Shaping a nanobody against an AraD-like aldolase/epimerase

The target is an AraD-like aldolase/epimerase from Betaproteobacteria, and the chain used here may be a single domain of the protein. The site spans two helical stretches and the loops around them.

Target sequence: MNTPPTLAPESSTPIAQACSALHAAYAKGWITHRDGNISVSDAAGDGFWISQSGVIKAQLNVAQMLHVPADRLVPGRAITAPAGASGEFALHQLLQALLPAGFNTVLHLHPTHIVAAMFANWDLRELSEQFPEVTRYTRVGRNVPPLAATSEELARACAASFAPPQSDMPHIVGLDRHGCVAIGHSPFDAFEHVERLEHVCQMVLASGARHTAIAQTVASGIKAAQAIQTA

The binder is a nanobody of 121 residues, numbered sequentially along its chain and not by an antibody scheme.

Starting sequence: QVQLVESGGGSVQAGGSLRLSCAASGVLDGLIRMGWFRQAPGKQREFVAAIIILLDEIYYADSVKGRFTITRDNAKNTMYLQMDSLKPEDTAVYYCNAFIHQPGRGALDYWGQGTQVTVSS

Computed backbone of the complex, before any changes:
Amino acid sequence: MNTPPTLAPESSTPIAQACSALHAAYAKGWITHRDGNISVSDAAGDGFWISQSGVIKAQLNVAQMLHVPADRLVPGRAITAPAGASGEFALHQLLQALLPAGFNTVLHLHPTHIVAAMFANWDLRELSEQFPEVTRYTRVGRNVPPLAATSEELARACAASFAPPQSDMPHIVGLDRHGCVAIGHSPFDAFEHVERLEHVCQMVLASGARHTAIAQTVASGIKAAQAIQTA
Amino acid sequence: QVQLVESGGGSVQAGGSLRLSCAASGVLDGLIRMGWFRQAPGKQREFVAAIIILLDEIYYADSVKGRFTITRDNAKNTMYLQMDSLKPEDTAVYYCNAFIHQPGRGALDYWGQGTQVTVSS
Repeated sequence: MNTPPTLAPESSTPIAQACSALHAAYAKGWITHRDGNISVSDAAGDGFWISQSGVIKAQLNVAQMLHVPADRLVPGRAITAPAGASGEFALHQLLQALLPAGFNTVLHLHPTHIVAAMFANWDLRELSEQFPEVTRYTRVGRNVPPLAATSEELARACAASFAPPQSDMPHIVGLDRHGCVAIGHSPFDAFEHVERLEHVCQMVLASGARHTAIAQTVASGIKAAQAIQTA
Repeated sequence: QVQLVESGGGSVQAGGSLRLSCAASGVLDGLIRMGWFRQAPGKQREFVAAIIILLDEIYYADSVKGRFTITRDNAKNTMYLQMDSLKPEDTAVYYCNAFIHQPGRGALDYWGQGTQVTVSS
């Protein structure tokens, strides 16, 4: 294949768009060659396609998207991962079953500034609420605490952050010390939620603001504020 | 084709109890969440309690914690809301809700017709 990777136009198949999203994620430095994964629902909505494990994501092609047929997308029922499926298969299975009408994509990436912000103890939901551009278009869920990659525990904790008891489902959730997961109406839509939050996290970190210092000031009241004044 | 039918509403004095039932029928294979919402006259519909079946977790609104208990009978596809220590501010129409993944359509909300609960002083 000699054509350079680009984000697929919206008229292309969801599978082709999924490949393009991972090509763009690699070009942005949000994944290394073999990490990152994506799934997209079938057009009939009775199964999904998931990226193959261990392939070079900058060169992911449609033949490397594996079909998970709908014997049943039954919430809570474990399905044995098809051979070669992404190591995050359990996460994708749970979230694909949770997707609201009109959504088809689950996207997992490792963007630097989203992860760095969580490492610096920012709650991404609280941080995002300070930025109208994000809150207008992107709902950010609760950070998932550090849990082993590819584990069932991580998959369930991530699903819990996407399934609040009310009807306001987030579009993106941070996985502390790991990455993030976004959902979307298309691979491009999910990618934009990542892009939007990543840009805000980059700006906050570039500003030099420190959550720990601000949190300590609030917890200590006047004394913390006075300490900051005298430094 | 999913149908939700509430029952058990009525009038009770403050401090009393009621038990609401929601019988679900139709294609329920993709059931994600069942829950109760309520709407008082002139107010927005508000969350009361839910069972997140996908995660086997139960949630309550702060205003009802310790007084209301949600349960589900899987064999009968029926959800219950036991309401104890009722207060006049609990007066509302109570709606059963189910969030169900439908092949080809994604996850959709379904609502019952509502049942009136009236708590007098």

At the start, binder Ile32 in CDR1 touches target Leu98, while Leu54 and Leu55 in CDR2 reach both helices. Binder Phe47 and Tyr59 rest against target Pro165, and CDR3 makes backbone hydrogen bonds to target Ala44 and Leu99.

Every structure and every effect on binding here is a computational prediction, not a measurement. Each design makes substitutions in the reference, the best binder so far, which is initially the starting sequence.

Is L54Q favourable or unfavourable for binding? Prediction: unfavourable. In the reference, binder Leu54 lies against target Pro75, Leu94 and Leu98. With glutamine there, the nanobody cannot be placed reliably. A polar amide is probably a poor match for this oily patch, so leucine stays.

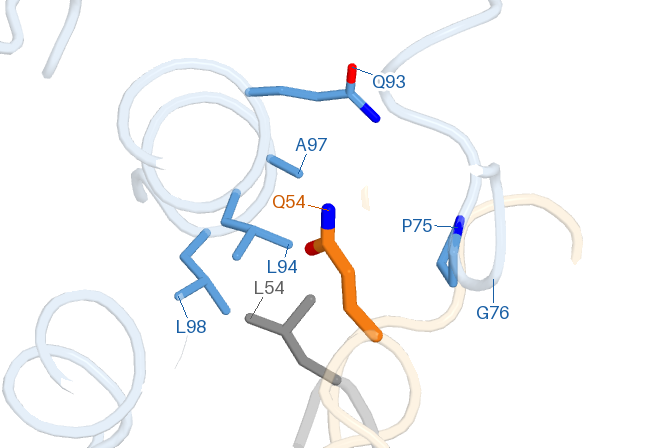
L54Q beside target Pro75, Leu94 and Leu98, with the old side chain in gray, the new one in orange and target residues in blue. Dashes in these pictures mark polar contacts in a single prediction; a bond that most other predictions lack is treated as absent in the text.

Does the H101K variant hold onto the target as well as before? Prediction: yes, and far better. Binder His101, in CDR3, touches target Leu73. Lysine instead hydrogen-bonds to the backbone of target Gln96, Ala97 and Leu99, and lies along the latter two. A helix ends here, and its exposed carbonyl oxygens plausibly suit a positive charge on a long, flexible arm. Binder Ala107 loses its bond to target Leu99, while binder Ile52 and Tyr59 gain contact with target Ala163. This design becomes the reference.

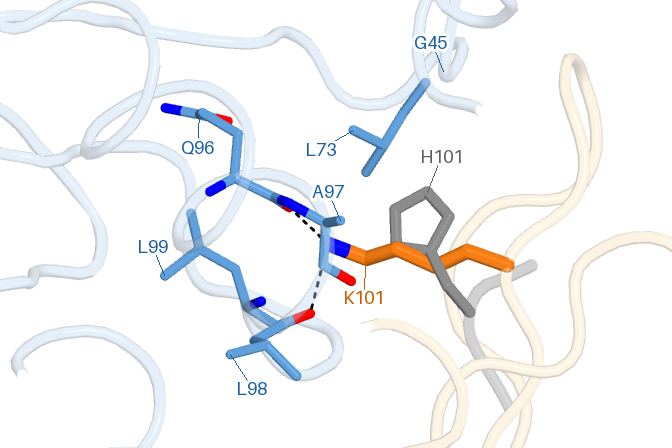
H101K with target Leu73, Gln96, Ala97 and Leu99.

Would a variant with L54V, E57D and Y59N be preferred over the reference? Prediction: no, the reference binds better. All three CDR2 side chains get shorter. Valine touches target Leu98 where leucine reached Leu73 and Leu94. Aspartate loses glutamate's faint contact with target Arg156 and Ala160, and asparagine loses tyrosine's with Ala160 and Ala163. The nanobody shifts, and its Lys101 lets go of target Gln96. Lost reach may be the cause, but no single substitution can be blamed. None is kept.

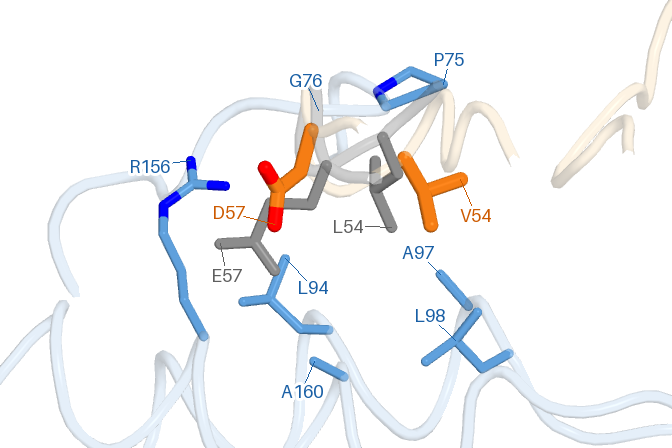
L54V and E57D with target Leu94, Leu98, Arg156 and Ala160.

Are I58T, F99Y and Q102P together favourable for binding? Prediction: unfavourable. Binder positions 58 and 102 have no lasting hold on the target before or after. Binder Phe99, in CDR3, sits against target Leu98, Leu99 and Pro100, and tyrosine trades that packing for a hydrogen bond to the Leu99 backbone. The trade may be a poor one, though proline could also be bending CDR3. The reference stands.

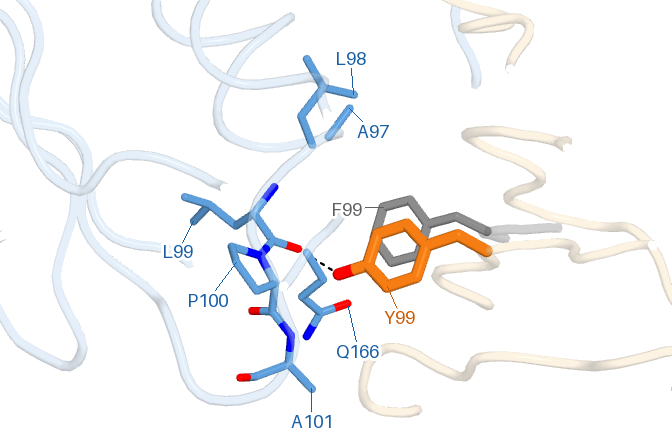
F99Y with target Leu98, Leu99 and Pro100.

With L54M, L55I and G104P, does the nanobody hold on as well as before? Prediction: no, it holds on far less well. In the reference, binder Leu54 and Leu55 both meet target Leu94, and binder Gly104 bonds to the backbone of target Ala44. The variant has no dependable bound position. Methionine and isoleucine keep the oily character but change the shape, while proline stiffens the loop and lacks a backbone NH. Any of these could matter, and all are dropped.

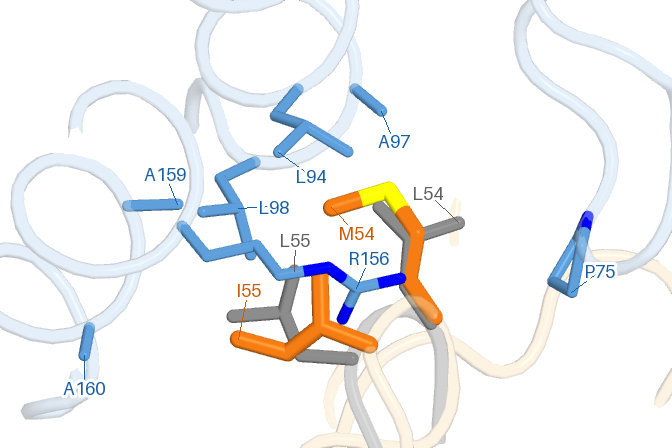
L54M and L55I with target Pro75, Leu94, Leu98 and Ala159.

Would Q102L be preferred for engaging the target? Prediction: no, neither binds better. Binder Gln102 makes no consistent contact, and leucine only grazes target Gly45. Elsewhere, binder Lys101 loses its packing against target Leu99, and binder Lys65 comes near the similarly charged target Arg142. This CDR3 position seems to offer a hydrophobic side chain little to cover. Glutamine stays.

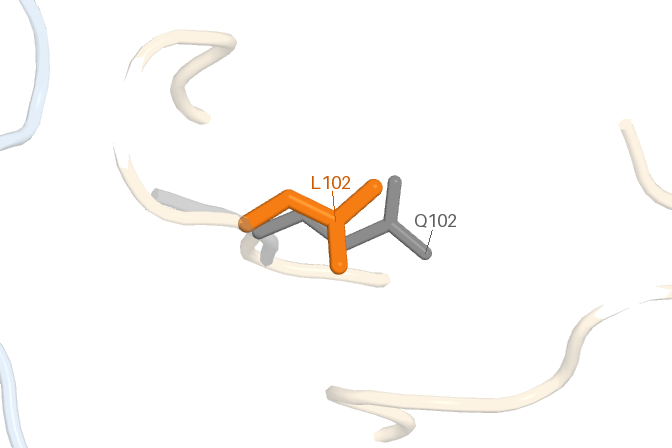
Q102L, with no target residue close enough to be drawn.

Is A107V favourable or unfavourable? Prediction: strongly unfavourable. Binder Ala107, in CDR3, fits against target Ala101, which the larger valine only brushes. Binder Gly104 also loses its bond to target Ala44, and binder Lys101 its packing against target Leu99. The branched side chain probably keeps the loop from settling close to the surface. Alanine is retained.

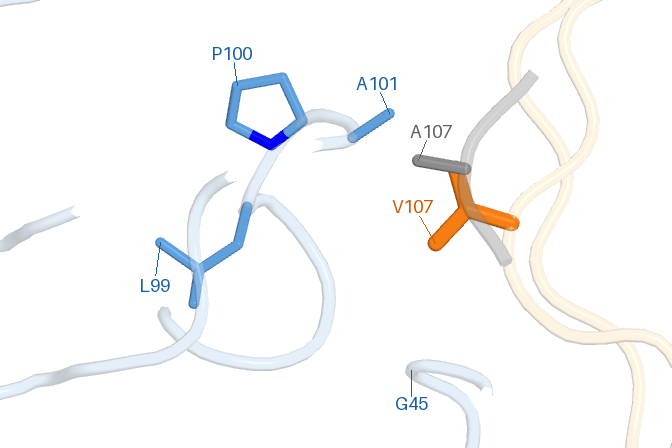
A107V with target Leu99, Pro100 and Ala101.

Does the L54E variant keep its grip on the target? Prediction: no, it holds on far less well. Binder Leu54 contacts target Leu73 and Leu94, whereas glutamate leaves the nanobody without a credible placement. Burying a charge among nonpolar side chains is costly, which would fit with the earlier glutamine result. The reference is unchanged.

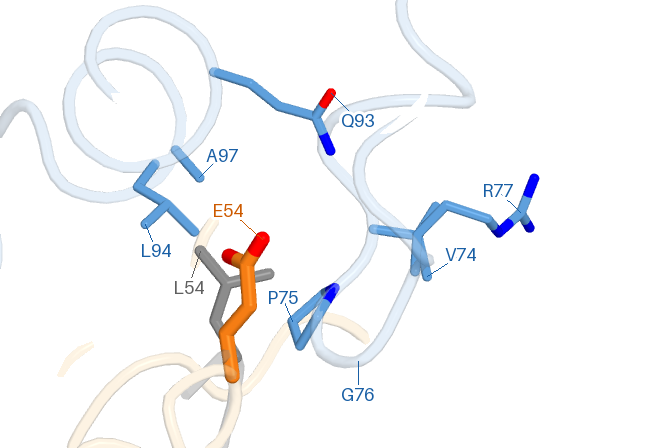
L54E with target Pro75, Leu94 and Ala97.

Would L55G be preferred over the reference? Prediction: no, the reference binds far better. Binder Leu55 bridges the two helices, touching target Leu94 and Ala159. With glycine, the bound arrangement becomes uncertain. Removing the side chain probably both empties that space and loosens CDR2, so leucine stays.

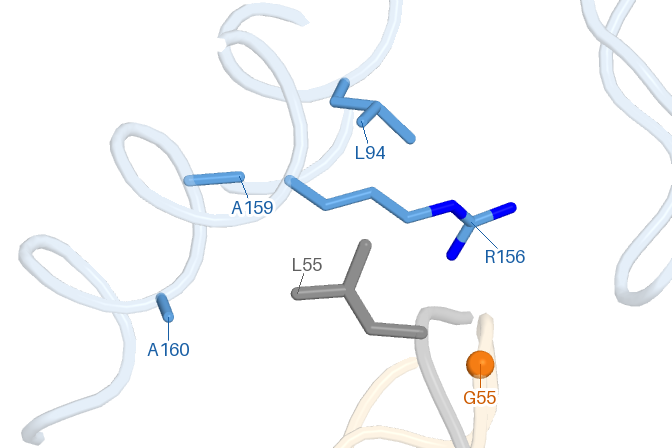
L55G laid onto the earlier design's pose, with target Leu94, Arg156, Ala159 and Ala160.

Is the combination of L54A, Y59F and F99L favourable? Prediction: strongly unfavourable. In the reference, binder Leu54 meets target Leu73 and Leu94, binder Tyr59 meets Ala160 and Ala163, and binder Phe99 meets Leu98 through Pro100. No trustworthy complex emerges for the variant. Shrinking two hydrophobic side chains is a plausible cause, but their effects cannot be separated from the loss of the tyrosine hydroxyl. None is carried forward.

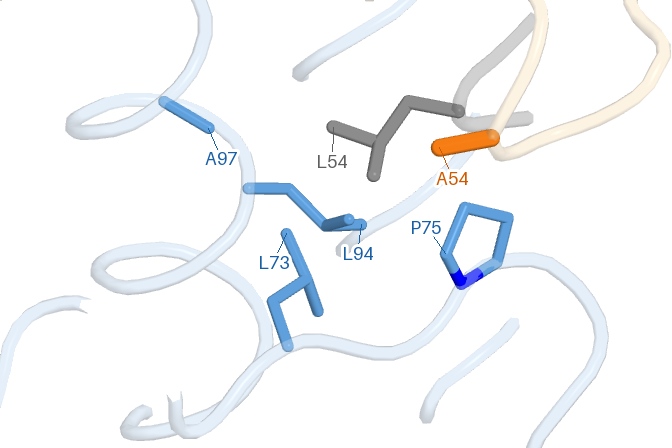
L54A laid onto the earlier design's pose, with target Leu73, Pro75, Leu94 and Ala97.

Does the F99T variant hold on as well as before? Prediction: no, far less well. The ring of binder Phe99 covers target Leu98, Leu99 and Pro100, while threonine makes no stable contact. Binder Lys101 also loses target Leu99, and binder Gly104 its bond to target Ala44. The ring probably supports the surrounding CDR3 contacts as well as making its own. Phenylalanine remains.

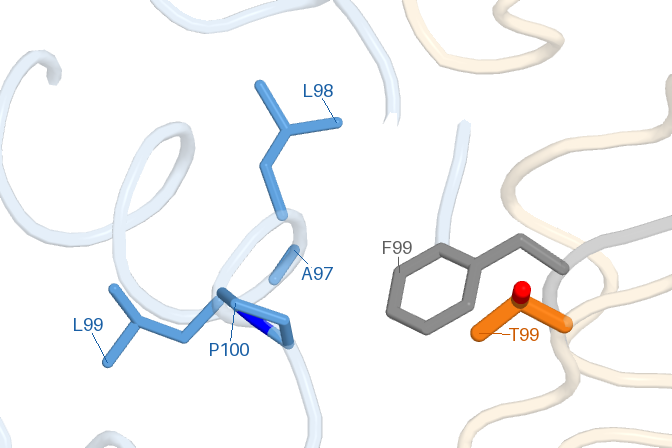
F99T with target Ala97, Leu98, Leu99 and Pro100.

Would Y59T be preferred for engaging the target? Prediction: yes, it binds better. Binder Tyr59 lies against target Ala160 and Ala163, and threonine gives up those contacts. In CDR3, binder Gly104 switches its backbone bond from target Ala44 to Gly45, and binder Lys101 stops packing against target Leu99. These contacts do not explain the gain. The design becomes the reference.

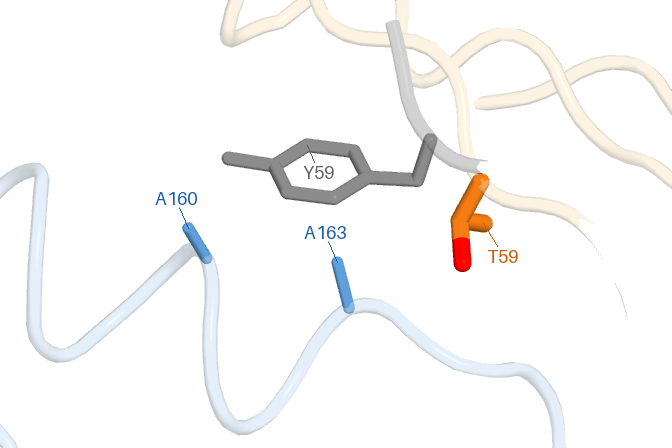
Y59T with target Ala160 and Ala163.

Is L108E favourable or unfavourable? Prediction: strongly unfavourable. Binder Leu108, in CDR3, has no regular target partner, and glutamate just skims target Ala101 and Gln166. Yet the whole nanobody moves. It picks up some contacts, but its Phe47 leaves target Pro165 and its Lys101 leaves target Ala97. Leucine may help shape the loop from within, and it is kept.

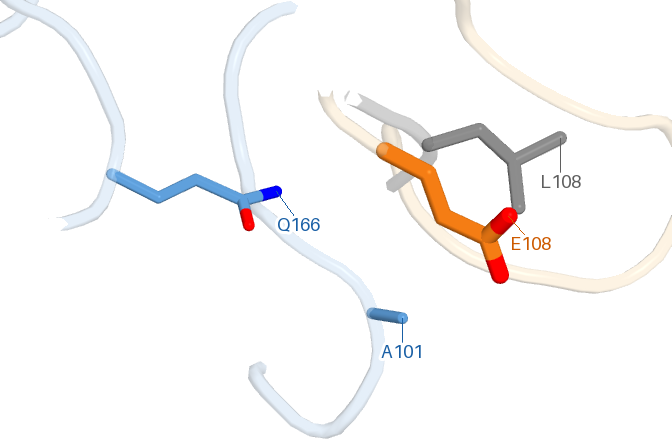
L108E with target Ala101 and Gln166, the old binder laid onto the new pose.

With I52V, L54F and P103M, does the nanobody hold on as well as before? Prediction: yes, and even better. In CDR2, valine keeps isoleucine's contact with target Ala163 and adds Leu98. Where binder Leu54 touched target Leu73, Leu94 and Leu98, phenylalanine spreads across Pro75, Gly76, Leu94, Ala97 and Leu98. In CDR3, methionine extends proline's contact with target Ala70 to Asp71.

Binder Glu57 also settles against target Ala160 and Ala163, while binder Leu55 and Phe99 give up some packing. A broad ring plausibly suits the nonpolar patch, but the gain belongs to the three substitutions together. All enter the new reference.

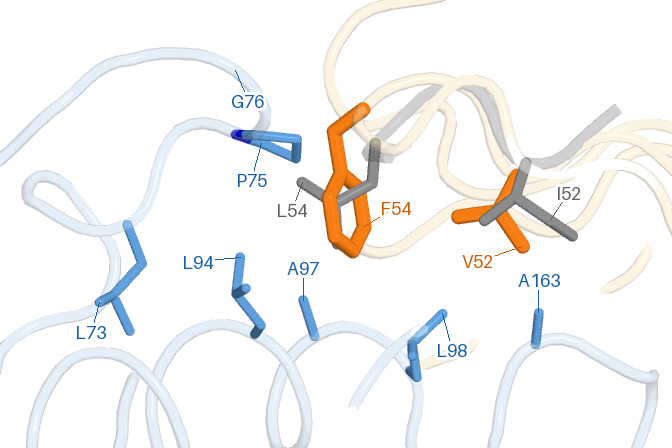
L54F and I52V with target Pro75, Gly76, Leu94, Ala97, Leu98 and Ala163.

Would M103P, which restores the proline, be preferred? Prediction: no, neither binds better. Binder Met103 touches target Ala70 and Asp71, while proline only glances off Asp46. Since losing those contacts changes little, the preceding gain probably comes from the CDR2 pair. Methionine stays.

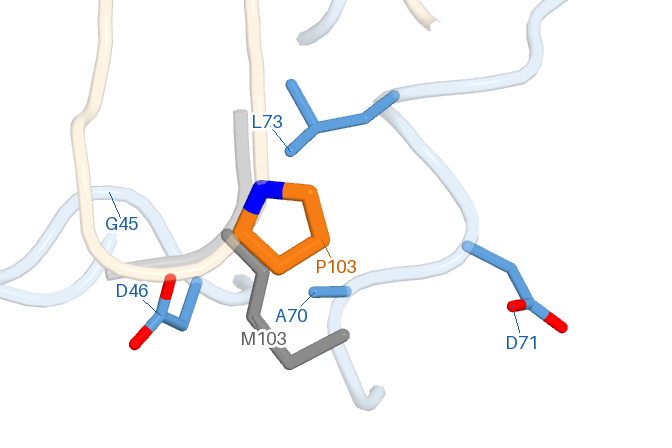
M103P with target Asp46, Ala70 and Asp71.

The best design overall carries I52V, L54F, Y59T, H101K and P103M. It is predicted to bind far better than the starting nanobody, and its interface is modelled with confidence.

Final sequence: QVQLVESGGGSVQAGGSLRLSCAASGVLDGLIRMGWFRQAPGKQREFVAAIVIFLDEITYADSVKGRFTITRDNAKNTMYLQMDSLKPEDTAVYYCNAFIKQMGRGALDYWGQGTQVTVSS

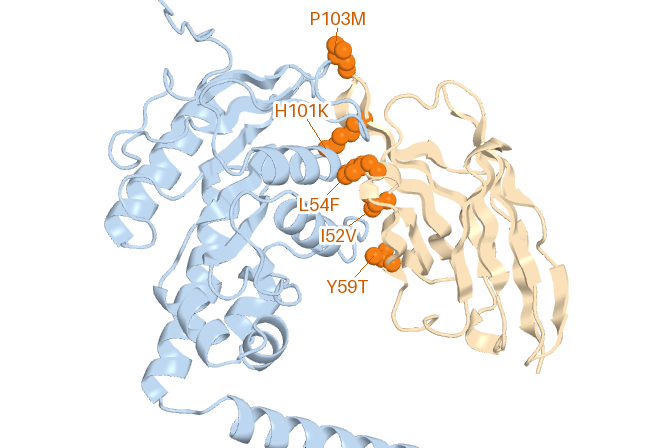
The final complex, with the target in pale blue, the binder in pale orange and the side chains that differ from the start as orange spheres.

For this target, the predictions favor lysine at binder position 101, hydrogen-bonding to the backbone of target Gln96, Ala97 and Leu99. They also favor hydrophobic bulk over the patch formed by target Pro75, Leu94 and Leu98, supplied best by binder Phe54 in company with Val52. Binder Leu55 against target Ala159 and Phe99 against target Pro100 look worth preserving.

Smaller residues are favored at two binder positions: alanine over valine at 107, and threonine over tyrosine at 59. In the final model, Thr59 touches target Ala163 and Pro164, while binder Arg33, Phe37 and Phe47 gather around target Pro165. Binder positions 102 and 103 appear more forgiving. The predictions argue against polar or charged residues at binder position 54, against paring down the side chains at 55 or 99, and against glutamate at 108, even though the leucine there has no persistent contact with the target.